# Designing a minibinder against a Pseudoalteromonas orphan protein

The binder covers an exposed β-strand edge of the target, a neighbouring helical face and a patch rich in arginine. The target is an orphan protein from unclassified Pseudoalteromonas, and the 81-residue minibinder meets it with a helix, three strands and their loops.

Target sequence: MLKLNEEAITDVITATEIRRKCPEFNTMVLNEAQMEQRFQQWLQRQNIKCNAQDRDGLFRRDVTFTKGDIYTIAELKHTSSTRQDIEAAIGQLLRYQLYPLAQKPGDELLIVSGNIPEKEDIQWLKLIKERLDLPLSFLYESEGKNDFLSVED

Starting binder: GLSDEELLRRLRRVAREALREYRREEEGEEEDVSDEDYRNAPVYLKYDEDAPPSENIERWYAYVPFEGEGYEVKLEYTIRR

Here is the predicted structure of the unmutated complex.
């Protein structure tokens, strides 16, 4: 076989479409994307190696990492509220954990929200974890955007 | 297929090149924007979870803030096996 076709037997990346987006879309999308970068840096500062857009078959999870022996799948959301972030993240996490053909389920499922939770959000997370028997955990980004905080007592 | 590190690097490069071509076609002559400005543009990548599943094709978005604007680039990664 000719080696000239590394492209024919190797991978190709193309841009299929490009659009200028309105300011509101840019703000929303960039907030989440930038928080994802800060979260990865936050893990790295703790000497936790993570993988971005980590492949499992036909899926790619936002961020995966192992701390100790605990493998975590994290889904990051930065919508208008913590409730909306939880709603958006749960479906994705369940797909990665339970969809047939998933091969790398997590020991923990982590929601990372760009919004400060209300009391009701915290209660809701507890009910979800208890009633659905999910290994769910939750972090939110501080207002200073320099830390990720748990919702403990 | 490409390693994840090499894939992300190439996705970013293709997005930057596509942005340059798009802006030249849509915005005309660029008097104060250099090729290096495009090469250094921040690129935020996201896998397209809503695309039909495929073993040989991955679809991605690249979000590129540039010169006070925001651009979305759709990318297709074709995996030869």
């Amino acid at each position: 076989m000719l080696k000239l076709n590394e492209e024919a037997i190797t991978d190709v990346i193309t841009a299929t479409e490009i659009r200028r987006k309105c300011p509101e879309f840019n703000t929303m999308v960039l907030n989440e994307a930038q928080m994802e970068q800060r979260f990865q840096q936050w893990l790295q500062r703790q000497n936790i190696k993570c993988n971005a857009q980590d492949r499992d078959g036909l899926f790619r999870r936002d961020v995966t990492f192992t701390k100790g022996d605990i493998y975590t799948i994290a889904e990051l959301k930065h919508t208008s509220s913590t409730r909306q972030d939880i709603e958006a993240a749960i479906g994705q996490l369940l797909r990665y954990q339970l969809y047939p053909l998933a091969q790398k389920p997590g020991d923990e499922l982590l929601i990372v929200s760009g919004n400060i939770p209300e009391k009701e959000d915290i209660q809701w997370l507890k009910l979800i974890k208890e009633r659905l028997d999910l290994p769910l955990s939750f972090l939110y980004e501080s207002e200073g955007k320099n830390d990720f905080l748990s919702v403990e007592d | 297929g490409l390693s994840d590190e090499e894939l992300l690097r190439r996705l970013r490069r293709v997005a930057r090149e596509a942005l340059r071509e798009y802006r030249r076609e849509e915005e005309g002559e660029e008097e104060d924007v250099s090729d290096e400005d495009y090469r250094n543009a921040p690129v935020y990548l996201k896998y397209d979870e809503d695309a039909p599943p495929s073993e040989n094709i991955e679809r991605w978005y690249a979000y590129v803030p540039f010169e006070g604007e925001g651009y979305e680039v759709k990318l297709e990664y074709t995996i030869r096996r």

Nothing here is measured: all structures and outcomes come from computational prediction. Each candidate carries paired swaps and is compared with the baseline, the best design so far. Swapped residues always belong to the binder, and the partners they contact belong to the target.

## The strand edge and its flanks

What does K46H/R80L do in the first strand and tail? It comes out behind in the prediction. Lys46 forms salt bridges with Glu32 and Asp62, which the shorter, mostly neutral histidine loses. Leu80 trades arginine's contacts with Thr10 and Asp11 for a backbone hydrogen bond to Ala8. Either loss could matter.

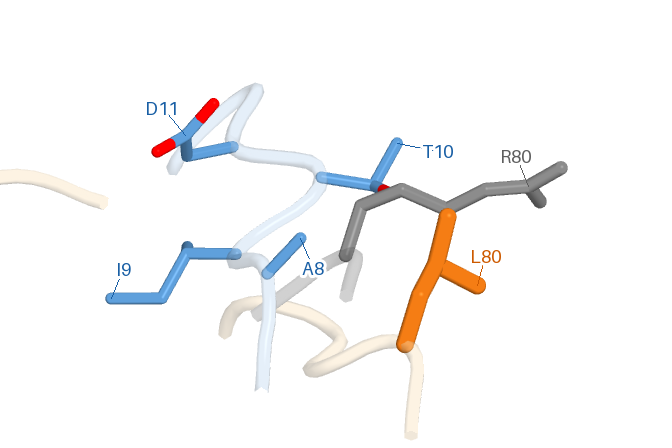
R80L beside target Ala8 to Asp11, with the old side chain gray, the new one orange and target residues blue. These views use one predicted model apiece and draw its polar contacts as dashes; the discussion ignores those that don't recur across predictions.

How does L7F/E69D fare in the helix and third strand? It is far inferior by the score. Leu7 only grazes Ile13 and Arg60, while Glu69 rests against Arg20. The candidate cannot be placed reliably, so crowding by phenylalanine and aspartate's shorter reach remain guesses.

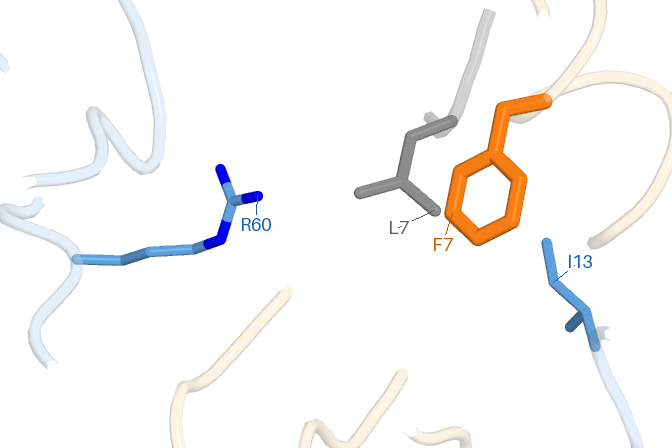
L7F laid onto the earlier pose, near target Ile13 and Arg60.

What follows from Y47R/E69K, in the first and third strands? The pair is predicted to weaken binding. Arg47 keeps tyrosine's contacts with Leu58 and Arg60 but loses its backbone hydrogen bond to Gln53. Lys69 still lies against Arg20, now with matching charge. Both swaps put positive charge beside target arginines, suggesting repulsion.

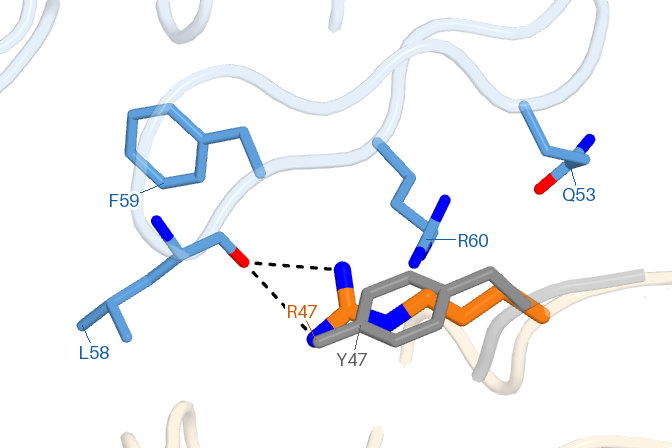
Y47R among target Gln53, Leu58, Phe59 and Arg60.

And P65R/R80Y, in the second strand and tail? This candidate comes out ahead in the prediction and becomes the baseline. Tyr80 keeps the backbone hydrogen bond to Asp11 and leans on Val12 instead of Thr10. Arg65 only brushes Asn26 and Leu30, where proline sat against Leu30. The ring's nonpolar contact may help, but neither swap is tested alone.

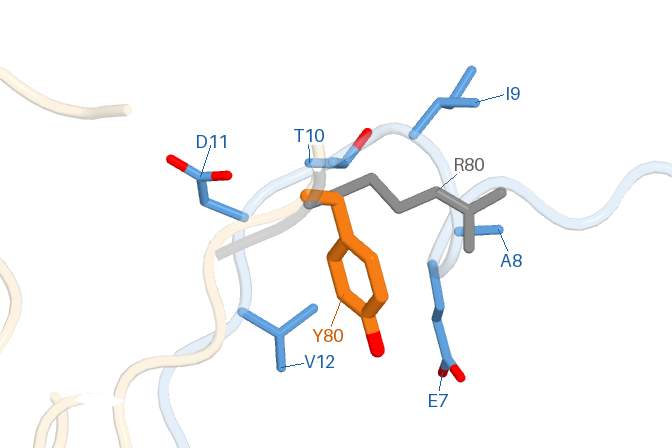
R80Y beside the target stretch from Glu7 to Val12.

What happens with E55L/K74Y, in a loop and the third strand? It is predicted to be severely damaging, and no dependable complex emerges. Glu55 hardly reaches Leu58, whereas Lys74 pairs its backbone with Thr16 and Glu17 and forms a salt bridge to Glu17. Removing that charge pair is a plausible cause.

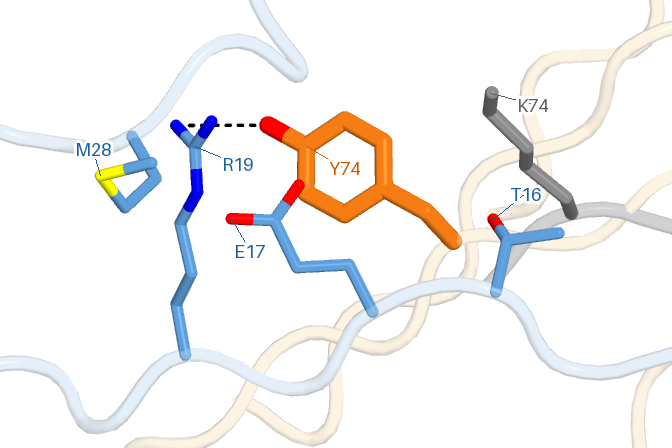
K74Y with target Thr16, Glu17, Arg19 and Met28.

Where does L2Y/T78Q, at the N-terminus and in the third strand, leave the design? It is about level by the score, so the baseline stays. Tyr2 adds packing and hydrogen bonding at Asp11. Gln78 preserves threonine's backbone pairing with Val12, but binder Tyr80 loses its Val12 contact. Gains and losses may cancel.

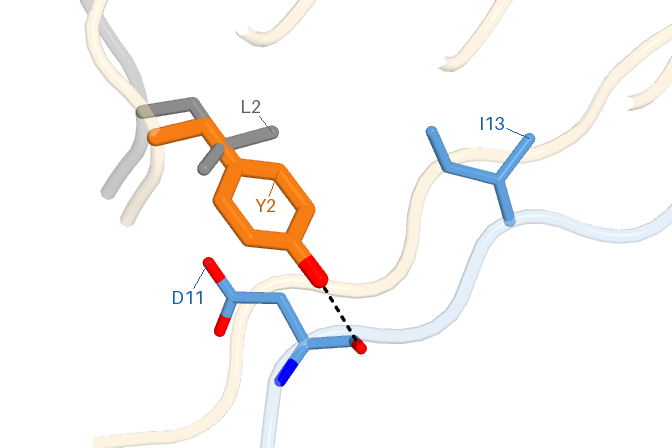
L2Y near target Asp11 and Ile13.

## The helical face and the binder's sheet

What is the effect of L11F/Y44N, in the helix and first strand? It falls far behind in the prediction, with no trustworthy placement. In the baseline, Leu11 touches Ile13, and Tyr44 lies across Val29 and Ala33 while hydrogen bonding to Glu36. Asparagine probably cannot span that face, and phenylalanine may crowd Ile13.

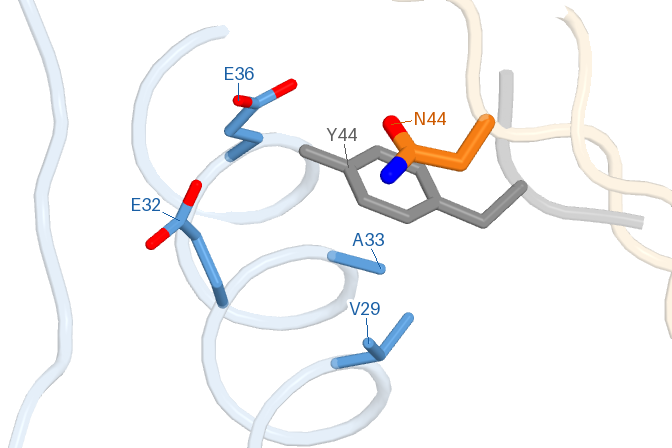
Y44N superimposed on the earlier pose, with target Val29, Glu32, Ala33 and Glu36.

How about S54A/E69G, in a loop and the third strand? The pair is predicted to weaken binding greatly, leaving the docking uncertain. Ser54 merely skims Leu58, as Glu69 does Arg20 and Asn26 in this baseline, so contacts explain little. Glycine's flexibility might loosen the strand.

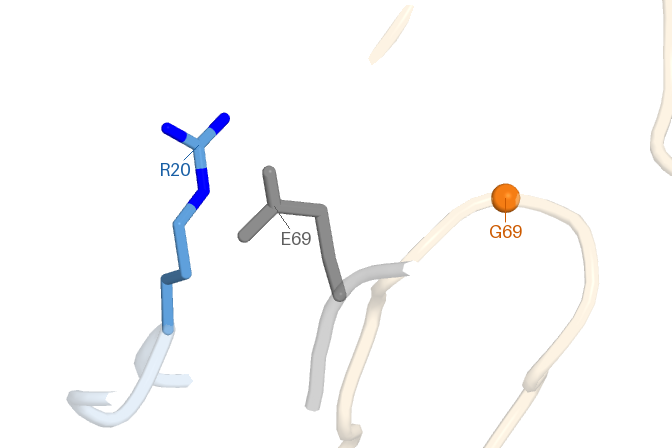
E69G laid onto the earlier pose beside target Arg20.

What comes of W60F/L75S, in the second and third strands? By the score it is markedly inferior. Trp60 covers Gln53 and Arg60, but the smaller phenylalanine retains only Arg60. Leu75 sits against Ala15, which polar serine scarcely reaches. Reduced packing probably outweighs new contacts made by the binder's helix.

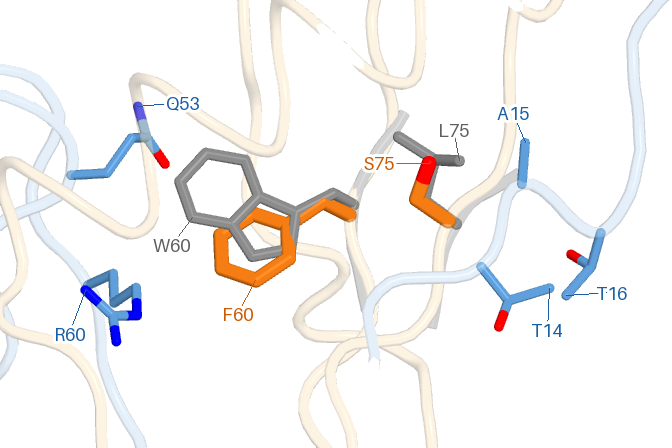
L75S and W60F with target Thr14, Ala15, Thr16, Gln53 and Arg60.

How does Y47K/G70T, in the first and third strands, compare? It is predicted to be damaging. Lys47 stays against Arg60 but loses the hydrogen bonds to Gln53 and Leu58. Thr70 keeps glycine's backbone pairing with Lys21 and adds contact with Asn26. As with Y47R, a positive side chain seems a poor substitute for a ring beside arginine.

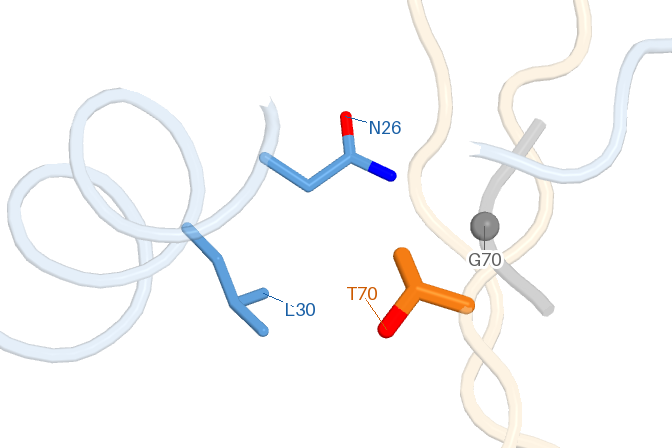
G70T near target Asn26 and Leu30.

## Around target Asp11 and the arginines

What does L2K/R10W bring to the N-terminus and helix? It comes out far behind, without a reliable predicted complex. Leu2 hydrogen bonds to Asp11 through its backbone, and Arg10 lies against Ile13. Rigid tryptophan may fit less easily than flexible arginine, though Lys2 could also contribute.

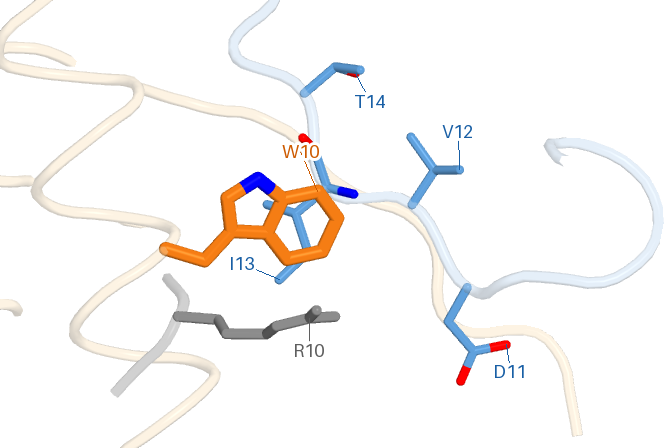
R10W overlaid on the earlier pose, alongside target Asp11 to Thr14.

And L2Y/E49D, at the N-terminus and in the loop after the first strand? This pair is predicted to strengthen binding and joins P65R/R80Y in the baseline. Tyr2 packs against Asp11 and hydrogen bonds to its backbone. Glu49 contacted Gln92, Arg95 and Tyr96 but sat near acidic Asp62 and Glu75. Shorter Asp49 gives up Gln92, avoids those like charges, gains a salt bridge to Arg95 and rests on Tyr96. Since L2Y brought no gain alongside T78Q, E49D may matter more, but it is never isolated.

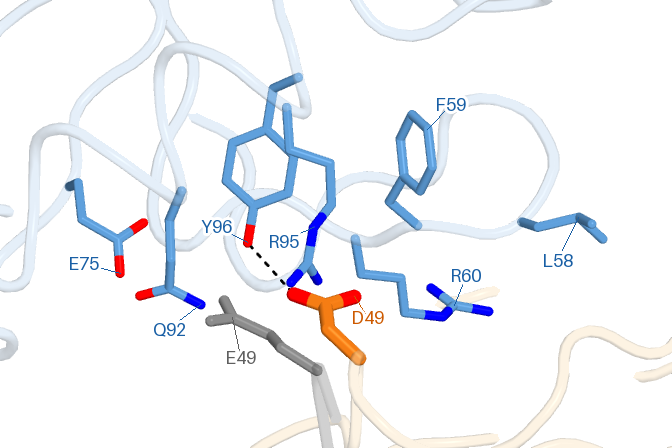
E49D amid target residues including Glu75, Gln92, Arg95 and Tyr96.

What results from E27Q/R65L, in the helix and second strand? It is inferior by the score. Neutral Gln27 loses glutamate's salt bridge to Arg20 and finds no lasting partner. Leu65 touches Leu30, as Arg65 does in this baseline, so the missing charge pair is the likelier explanation.

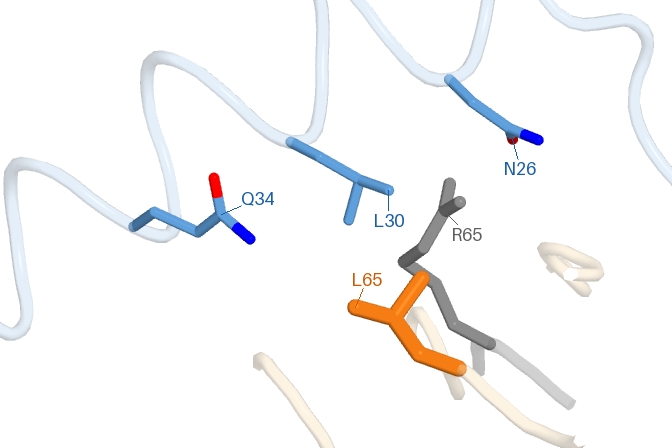
R65L with target Asn26, Leu30 and Gln34.

## Around target Ile13 and Ala15

How does R65K/L75F perform in the second and third strands? It is predicted to weaken binding sharply. Lys65 retains the Leu30 contact, and Phe75 reaches Ile13 as well as Ala15. However, binder Tyr44 loses its hydrogen bonds to Glu32 and Glu36, so extra bulk may shift the sheet against the helical face.

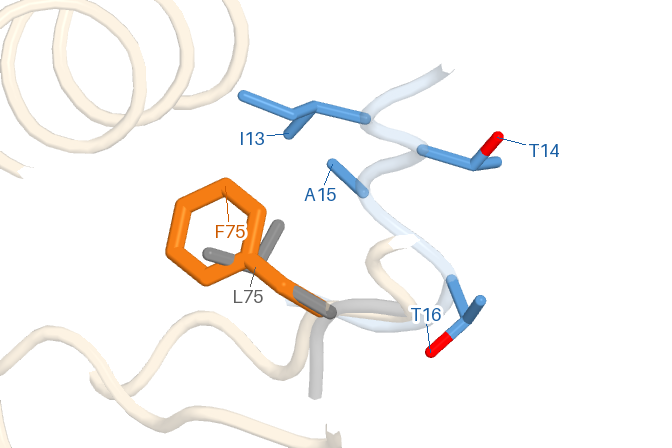
L75F beside target Ile13 to Thr16.

What about D4E/V14S, both in the helix? The candidate is far inferior by the score, and its position on the target is unresolved. Asp4 forms a salt bridge with Arg60 near acidic Asp54, where extra length could be awkward. Val14 touches Ile13, a nonpolar partner that probably suits serine poorly.

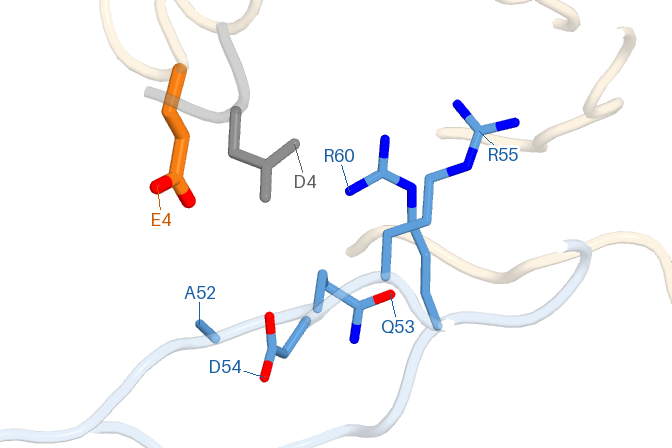
D4E laid onto the earlier pose, near target Gln53, Asp54, Arg55 and Arg60.

What does L11P/E27L do to the same helix? It is predicted to be highly damaging, yielding no credible arrangement. Leu11 supplied packing against Ile13, and Glu27 the salt bridge to Arg20. Proline tends to break helices and leucine cannot pair charges, so either could be responsible.

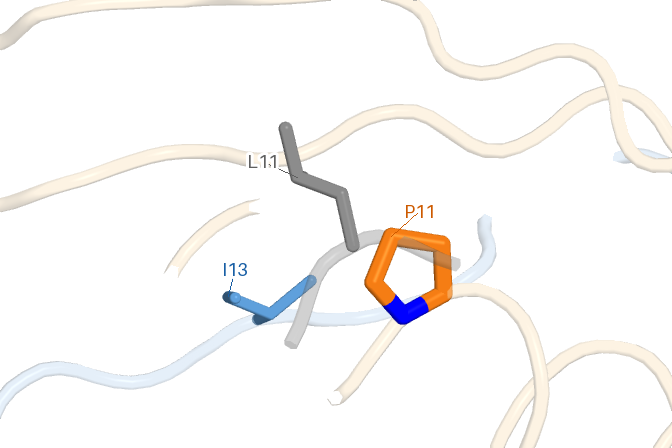
L11P superimposed on the earlier pose beside target Ile13.

How does V14M/T78I fare in the helix and third strand? It lands far behind in the prediction and cannot be docked with confidence. Val14 meets Ile13, where longer methionine might crowd. Thr78 pairs with Val12 through its backbone, which isoleucine could also do, so the contacts leave the cause open.

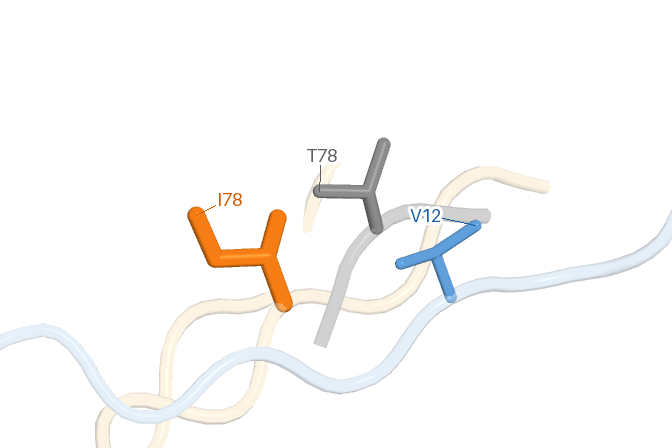
T78I overlaid on the earlier pose next to target Val12.

## The whole interface

The best design overall carries L2Y/E49D/P65R/R80Y. It is superior to the start by the score, with a confidently predicted interface.

Final binder: GYSDEELLRRLRRVAREALREYRREEEGEEEDVSDEDYRNAPVYLKYDDDAPPSENIERWYAYVRFEGEGYEVKLEYTIYR

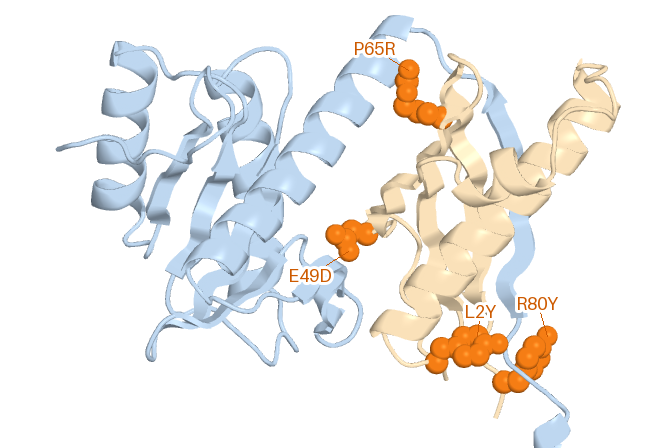
The final complex, with the target pale blue, the binder pale orange and side chains that differ from the start as orange spheres.

The predictions favor a binder whose strand, from Gly70 to Thr78, pairs with the target backbone from Lys21 back to Val12. Beside it, they favor moderate aliphatic side chains: binder Leu11 and Val14 against target Ile13, and binder Leu75 against target Ala15. Aromatics suit the broader surfaces, with binder Tyr44 on the helical face, Tyr47 and Trp60 around target Arg60, and binder Tyr2 and Tyr80 near target Asp11.

The favored charges are largely complementary. Binder Asp4, Glu27, Asp49, Asp50 and Glu58 meet target arginines, while binder Lys46 and Lys74 meet target acids. Because swaps come in pairs, individual preferences remain inferences. With that caution, the predictions argue against removing salt bridges, placing positive charge beside target Arg20 or Arg60, shrinking the aromatics, resizing the aliphatic contacts, or introducing proline into the helix or glycine into the pairing strand.